Mutating a helical minibinder against a mollusc BTB domain

The target was a BTB domain-containing protein from a mollusc, and the sequence used may cover just one domain of it.

Target sequence: MSELHKIRDGRIKLDIGGHQFTTSLTSLTRDPASMLSAMFSGRHDLKTEADGSYFIDRDGTHFRYILNYLRDGMIKEGTLPLNDNLWRELLTEAEYYQLNDLTEYLSSLLYSKSTPEGDTFV

Starting binder, 74 residues: MSELEELARAFEEEFRRMSAVARASGDPDLEFLLRRFRAQMESFEGFGADFLDRFRAKRERLAREFDELARRRQ

Predicted structure:
């Protein structure tokens, strides 16, 4: 009879554009300045889908990286592929979710690949 | 008009202007900045009241970055 209590103790199901994730309330609210923290901190009336998940109408293909960032508080060295297109997609999502430190980190990765004579995103 | 409505219109006006510049240029870096600007607009639509001052600052910053890059590419 403690399964409902365990769900209320922070287990959150997300549906990000059709991709399913399960995580803790603690992870989702780790960045108090983020959209996710505002969404799940009780300031908003959240509605669940029939399966108990919270739907976010965004591309969930790479959301696991966003979620791992929130779990760890950083991007752990060696865990992010060397892929400019992935970095650009993640930057866009980080900006949507208001993850300012992650946005700055990804921007530094993208800009560090530019030659000194050009400020061109690849 | 409320502060939220004023900022929403500012986002839309800037997006329209920047879209025209990016389309005329065909520059993928300007298109990428435009995608980042659009992500802020979409986030604002859902959570504008929570972060009003932040969205105002981010709109101004992204538009400045776009305009600076566009000038360098002329």
């Amino acid at each position: 009879m403690s399964e409902l209590h365990k769900i209320r103790d922070g287990r959150i199901k997300l549906d990000i554009g059709g991709h399913q994730f399960t995580t803790s309330l603690t992870s989702l609210t780790r960045d108090p300045a983020s959209m996710l923290s505002a969404m799940f901190s009780g300031r908003h009336d959240l509605k669940t889908e029939a399966d108990g998940s919270y739907f976010i109408d965004r591309d969930g293909t790479h959301f696991r990286y966003i979620l791992n960032y929130l779990r760890d508080g950083m991007i752990k060295e060696g865990t992010l592929p060397l892929n400019d297109n992935l970095w650009r997609e993640l930057l866009t999502e980080a900006e949507y979710y208001q993850l300012n430190d992650l946005t700055e980190y990804l921007s530094s990765l993208l800009y560090s690949k530019s030659t000194p004579e050009g400020d061109t995103f690849v | 008009m409320s502060e939220l409505e004023e900022l929403a219109r500012a986002f839309e006006e800037e997006f329209r202007r920047m879209s025209a510049v990016a389309r005329a240029s065909g520059d993928p870096d300007l298109e990428f900045l435009l995608r980042r600007f659009r992500a802020q607009m979409e986030s604002f639509e859902g959570f504008g009241a929570d972060f009003l001052d932040r969205f105002r600052a981010k709109r101004e910053r992204l538009a400045r970055e776009f305009d600076e890059l566009a000038r360098r590419r002329q």

The site included a helical face carrying the target's R88, L91, E95 and Y96, with L110 nearby, and a patch around its A33, M35, A38, M39 and H44. The binder's second helix ran across both, while the following loop and third helix reached the target's A33, Q98 and N100.

All structures and effects on binding described here were computed, and none was measured. Each trial mutated the template, meaning the best design so far, and was compared with it.

Trial 1 combined E14A, R36N and K58R, and gave a far poorer predicted binder. The binder's R36 had lain against the target's L91 and formed a salt bridge with E95, while its K58 had hydrogen-bonded to the target's Q98 and N100. Position 14, in the first helix, had no steady contact. The variant could not be placed with confidence, so the blame could not be divided.

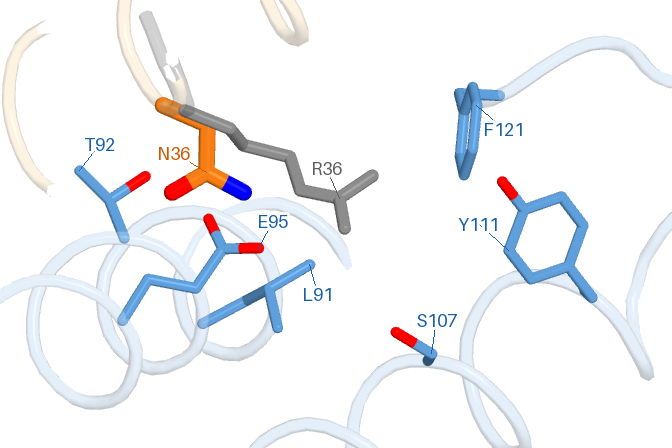
R36N laid onto the earlier pose near the target's L91, T92 and E95, with the old side chain gray, the new one orange and target residues blue. Only one of the repeated predictions is pictured each time, with dashes for its possible hydrogen bonds; only those that persist from model to model count as bonds in the text.

Trial 2 tested F32Q alone, which was predicted to be very damaging and left no reliable pose. The binder's F32, in the second helix, had rested on the target's R88, L91 and L110. Two leucines and the aliphatic stem of an arginine make a greasy seat, which a polar amide would probably fill badly.

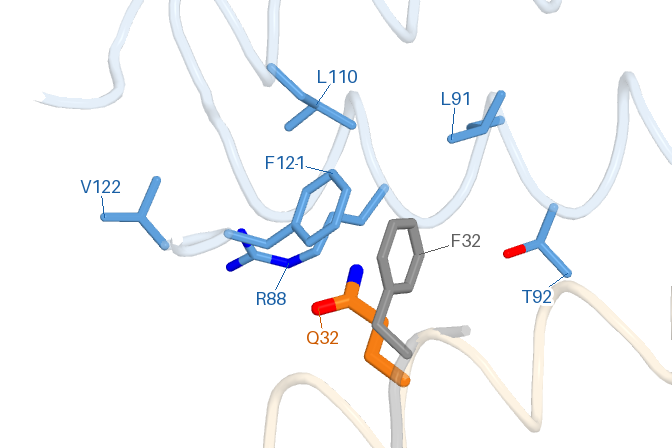
F32Q laid onto the earlier pose, with the target's R88, L91 and L110.

In trial 3, R35V, F51Y and L69M together were predicted to bind worse. Binder position 35 only grazed the target's T92 before and after, and position 69 stayed off the interface. In the loop, F51 had covered the target's A33, S34, M35 and A38. Tyrosine hydrogen-bonded to the S34 backbone but packed only on A38, and the binder's F32 lost the target's L110. Trading packing for a hydrogen bond may have been the cost, though F51Y was not isolated.

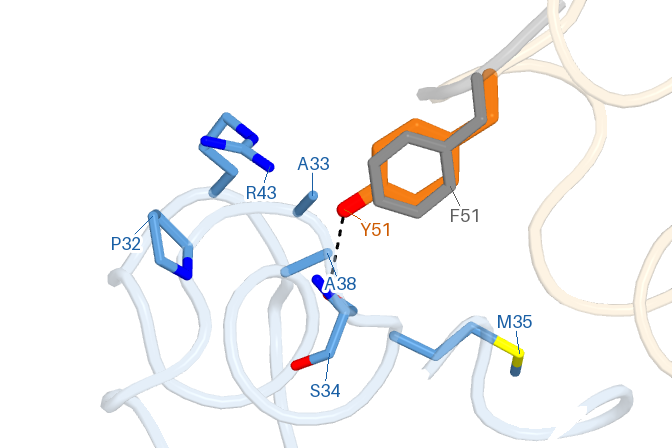
F51Y beside the target's A33, S34, M35 and A38.

F32Y, R36F and F51M made up trial 4, a much poorer predicted binder. The mutations put a hydroxyl on the ring facing the target's leucines, removed the charge paired with its E95, and replaced the loop's ring with a flexible chain. Without a trustworthy pose, any of these could have been responsible.

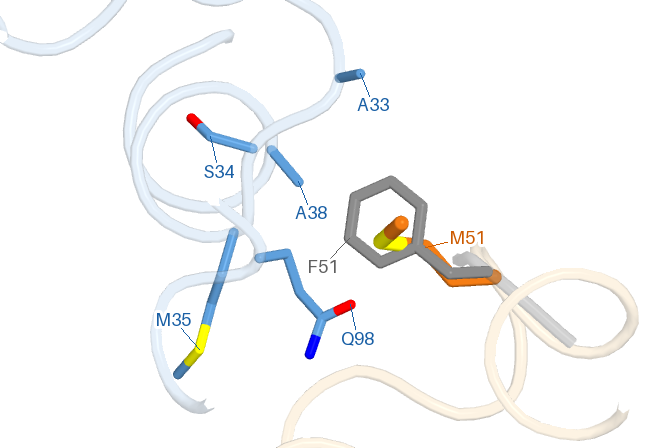
F51M laid onto the earlier pose, near the target's A33, M35 and A38.

Trial 5, E42F, was predicted to bind far worse. The binder's E42, in the second helix, had formed a salt bridge with the target's R58 and leaned on Y96. No convincing complex emerged with phenylalanine. A rigid ring may have been too bulky beside Y96, but there were no new contacts to check that against.

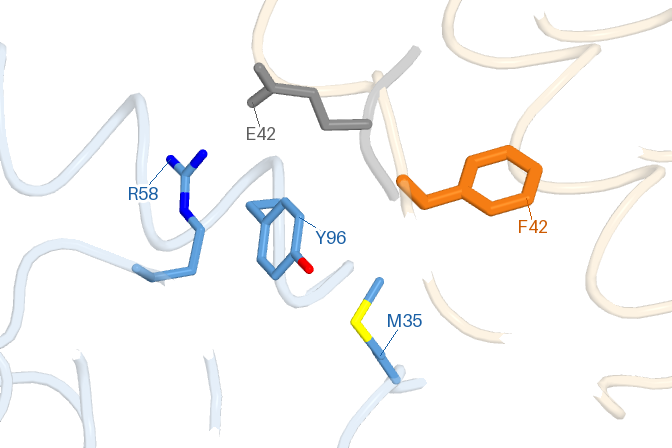
E42F with the target's M35, R58 and Y96.

For trial 6, the combination of D29F, F47V and K58L was predicted to be highly damaging, and the binder's placement became uncertain. Its D29 had no steady contact at this stage, but F47 had sat among the target's M35, A38, M39 and H44, a patch that valine would struggle to cover. Leucine also could not make the hydrogen bonds of the binder's K58. Both losses were plausible causes.

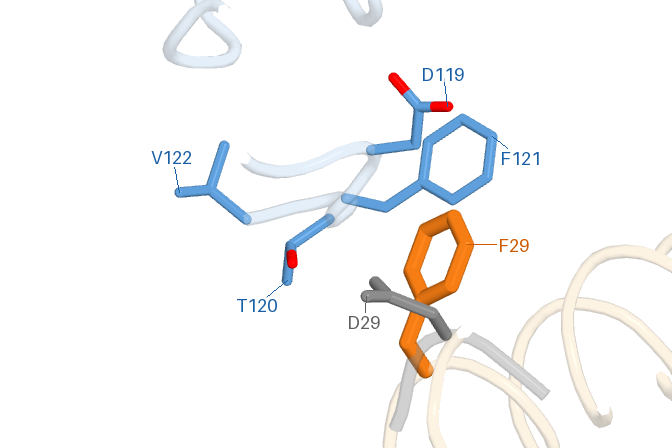
D29F laid onto the earlier pose, near the target's D119, T120, F121 and V122.

Trial 7 introduced R54Q, which was predicted to be advantageous. The binder's R54, in the third helix, had touched the target's A33 and hydrogen-bonded to its backbone. Glutamine bonded to the target's Q98 instead. Nearby, the binder's D50 gained packing on the target's A38, while F51 lost M35. The shorter, neutral side chain may have let this end of the binder settle more comfortably. This variant became the template.

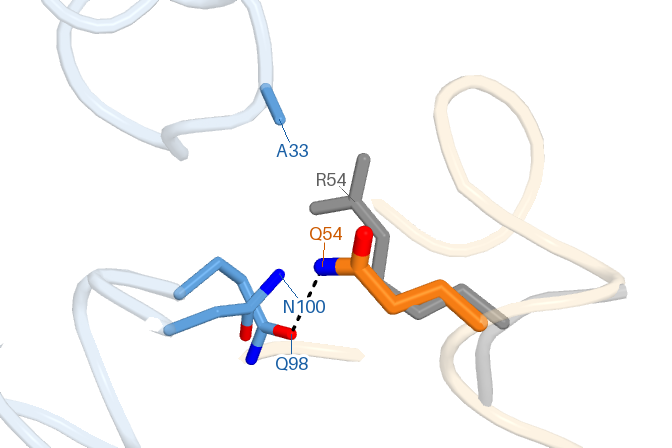
R54Q with the target's A33, Q98 and N100.

With F51W in trial 8, the design was a poorer predicted binder. Tryptophan kept the target's A33 and A38 but lost S34, and the binder's D50 came off A38. The larger ring brought no additional partners, suggesting that this patch had little use for more bulk.

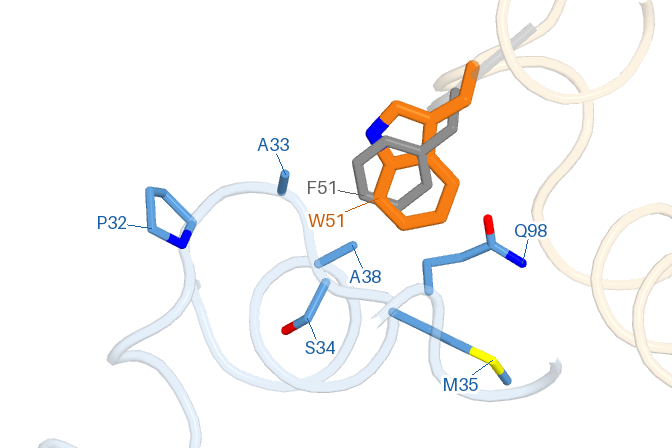
F51W near the target's A33, S34 and A38.

Trial 9 brought F51L, Q54N and F55H, which together were predicted to be tolerated, with no clear gain. Leucine left the target's A33 and S34 and packed on M35, A38 and Q98. The binder's N54 hydrogen-bonded to the target's Q98 and N100, and H55 added a hydrogen bond to the packing F55 had made on Q98. The binder's K58 gained a salt bridge with the target's E95.

Against this, the binder's Q40 lost packing on the target's E95, F47 lost A38, and D29 lost a salt bridge it had by then formed with the target's R88. Gains and losses apparently cancelled, and the template was kept.

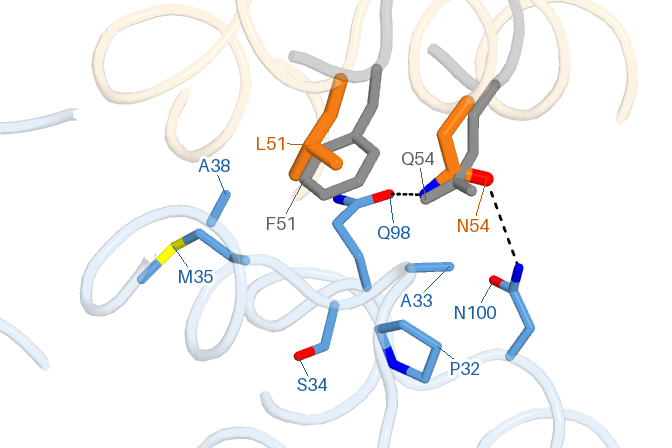
F51L and Q54N with the target's M35, A38, Q98 and N100.

R72F, in trial 10, left predicted binding about the same. Neither side chain, near the end of the binder's third helix, held a steady contact with the target. The bridge from the binder's D29 to the target's R88 disappeared again without evident cost. The mutation was not carried forward.

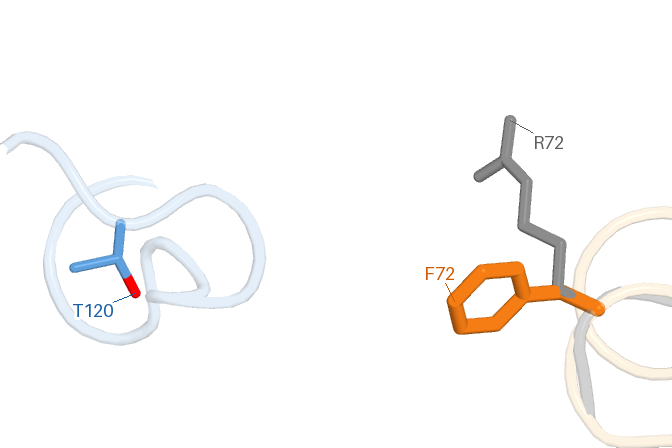
R72F and the target's T120.

Trial 11 joined D29E, Q40I and E42L, all in the second helix, and produced a better predicted binder. The longer E29 kept the salt bridge with the target's R88 and also reached Y111, packing on it and forming a hydrogen bond. I40 still packed on the target's E95 but gave up glutamine's hydrogen bonds to the E95 backbone and Q98. L42 stayed on the target's Y96 without the bridge to R58, and the binder's S43 lost its bond to Q98.

Longer reach at 29 and nonpolar packing at 40 and 42 could each have helped, and all three were carried into the new template. The result also suggested that losing the salt bridge was not enough to explain E42F, since leucine lost it too.

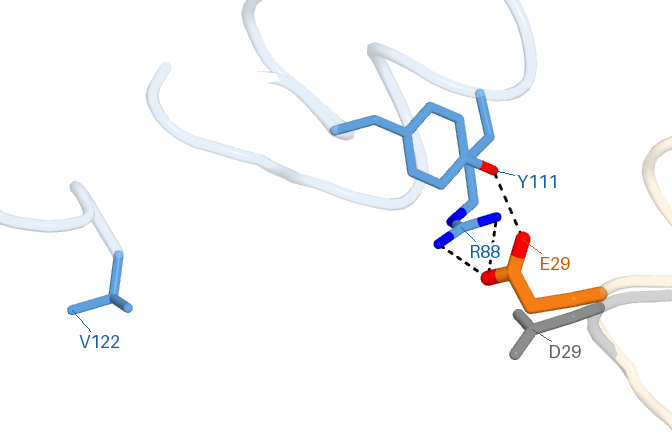
D29E with the target's R88 and Y111.

In trial 12, E29Y was predicted to bind worse. Tyrosine lost the salt bridge to the target's R88 and the contacts with Y111, and only brushed F121. This supported the idea that an acid long enough to reach both partners suited the position.

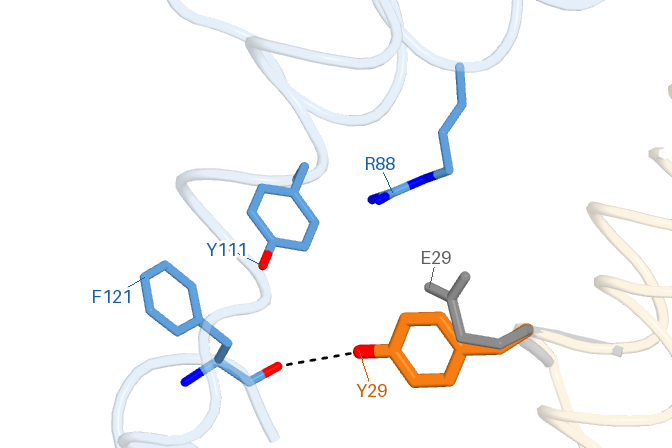
E29Y with the target's R88, Y111 and F121.

Trial 13 combined R36N, I40Q and R72A, and was predicted to be severely damaging. The binder's R36 and I40, a helical turn apart, had both lain on the target's E95, and both became polar amides. Position 72 had been off the interface. No dependable pose was found to show what replaced the old contacts.

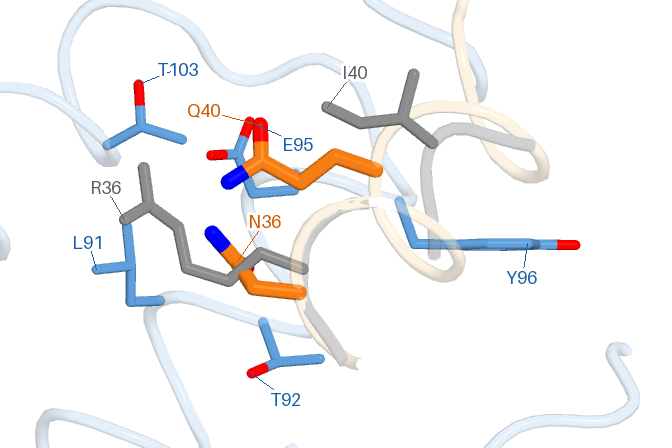
R36N and I40Q laid onto the earlier pose, near the target's L91, T92, E95 and Y96.

Trial 14 tried R36Y and yielded a far poorer predicted binder. Tyrosine packed on the target's L91, T92 and E95 and hydrogen-bonded to E95, which also gained a salt bridge from the binder's K58. However, the binder's E29 lost the target's Y111, and F32 lost L110. The ring may have nudged that end of the helix out of place, so good local contacts came at a price farther along.

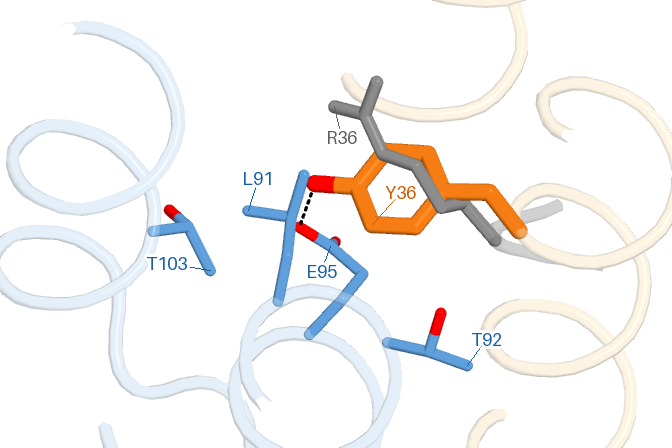
R36Y with the target's L91, T92 and E95.

L62V, in trial 15, was predicted to be neutral. The binder's L62, in the third helix, had only skimmed the target's E95, and valine made no steady contact. The binder's E29 lost its packing on the target's Y111 without a noticeable penalty. The template stayed as it was.

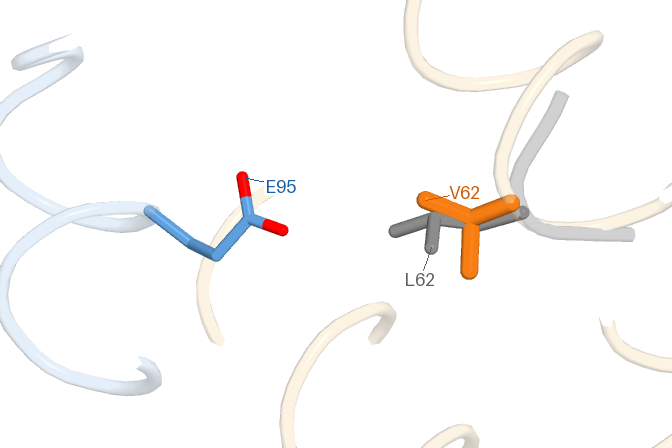
L62V and the target's E95.

Trial 16 tested R36N by itself, and it was predicted to be tolerated, binding about as well as the template. Asparagine lost the target's L91 and the salt bridge, but packed on E95 and hydrogen-bonded to T92. The binder's R35 also engaged T92, and its K58 took over the pairing with the target's E95.

So the arginine was replaceable here, perhaps because a small side chain let neighbours compensate without disturbing the binder's E29 and F32. The template retained R36.

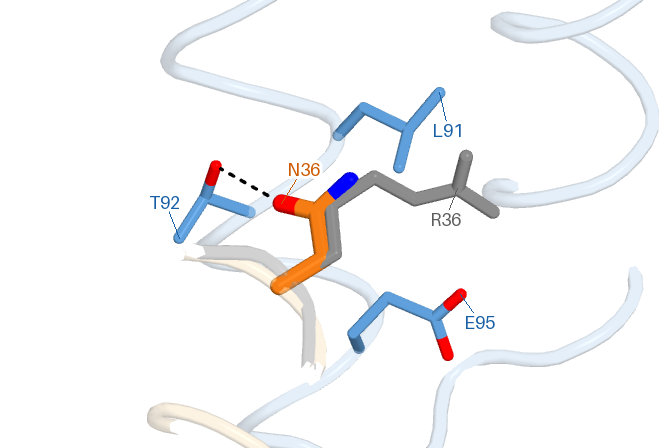
R36N with the target's L91, T92 and E95.

In trial 17, A39K was predicted to bind much worse. The binder's A39, in the second helix, had fitted against the target's Y96. Lysine touched the target's R58, T92 and Y96, and the binder's F32 gained T92, but the new positive charge lay close to R58. Repulsion, possibly with crowding, seemed to outweigh the added packing.

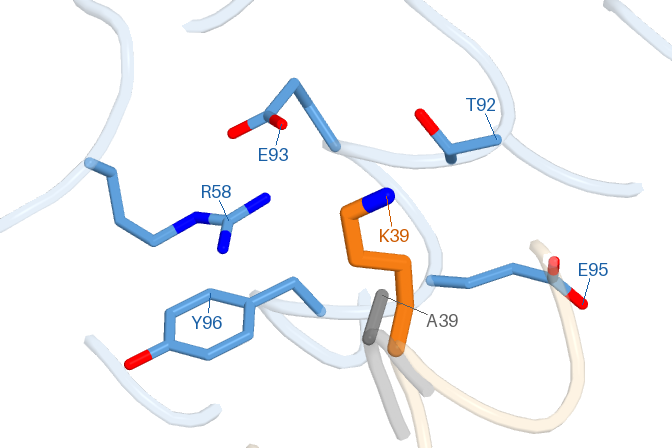
A39K with the target's R58, T92 and Y96.

Trial 18 put R36N, I40Q and Q54N together and gave a much poorer predicted binder, with no credible pose. The binder's Q54 now only grazed the target's A33, Q98 and N100, and asparagine there had been tolerated within trial 9. The more telling pattern was N36 with Q40, shared by trials 1, 13 and 18. Asparagine had been tolerated beside I40, and glutamine had worked beside R36. The helix may have needed at least one of R36 and I40 over the target's E95, although the pair of amides was never tested without other mutations.

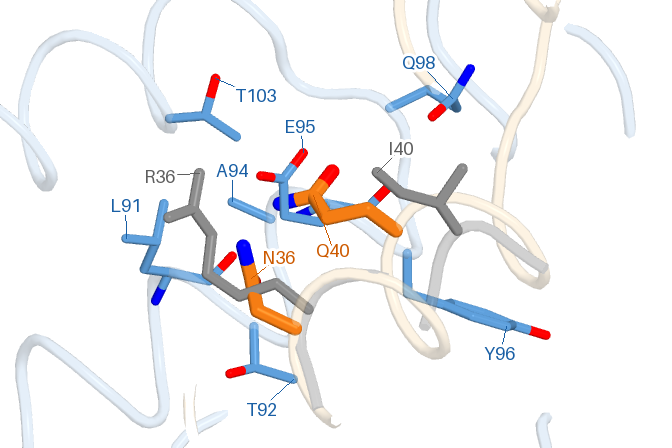
R36N and I40Q laid onto the earlier pose, near the target's L91, E95 and Q98.

Trial 19 introduced R36W, F47L and F51H, which were predicted to be very damaging. The binder adopted a different pose. Its W36 left the target's L91 and E95 for Y69, M74, I75, D101, L102 and Y105, with a hydrogen bond to the I75 backbone. L47 left the target's methionine patch for N100, and H51 kept only A33. Changing three interface residues at once apparently removed too much of what had positioned the binder.

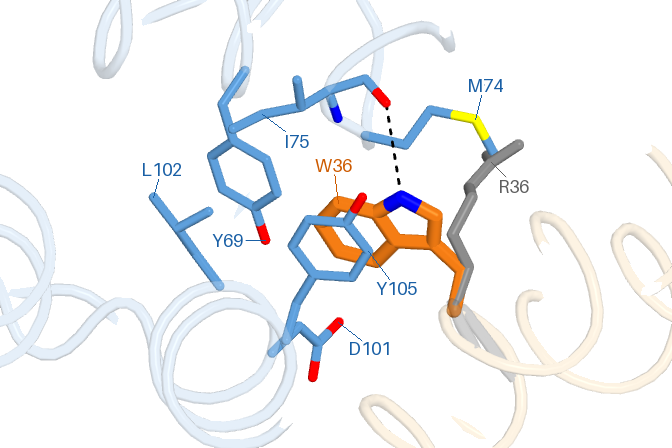
R36W with the old binder laid onto the new pose, near the target's Y69, M74, I75, D101, L102 and Y105.

The best design was the template from trial 11, carrying D29E, Q40I, E42L and R54Q. It was a far better predicted binder than the start, with a confidently modelled interface.

Final sequence: MSELEELARAFEEEFRRMSAVARASGDPELEFLLRRFRAIMLSFEGFGADFLDQFRAKRERLAREFDELARRRQ

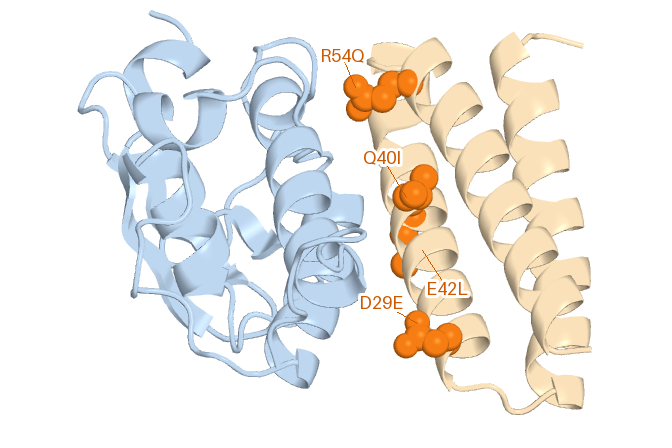
The whole final complex, with the target pale blue, the binder pale orange and the side chains that differ from the start as orange spheres.

For this target, the predictions favored a second helix with a hydrophobic anchor toward each end: F32 on the target's R88, L91 and L110, and F47 on its M35, A38, M39 and H44, though F47 was only ever changed in combination. Between them they favored R36 and I40 over the target's E95, and a small A39, an aliphatic L42 and the hydrogen-bonding S43 around its Y96. Glutamate suited binder position 29, where it reached the target's R88 and Y111.

Farther along, the binder's D50 met the target's R43 and H44, and phenylalanine at 51 covered the alanine patch, with leucine tolerated in one combination. Glutamine was preferred to arginine at 54, while the binder's F55 and K58 held the target's Q98. The predictions argued against a polar residue at 32, a positive charge at 39, rings at 29, 36 or 42, larger rings at 51, and N36 together with Q40. Extra contacts tended not to pay when they came with charge repulsion or loosened existing packing.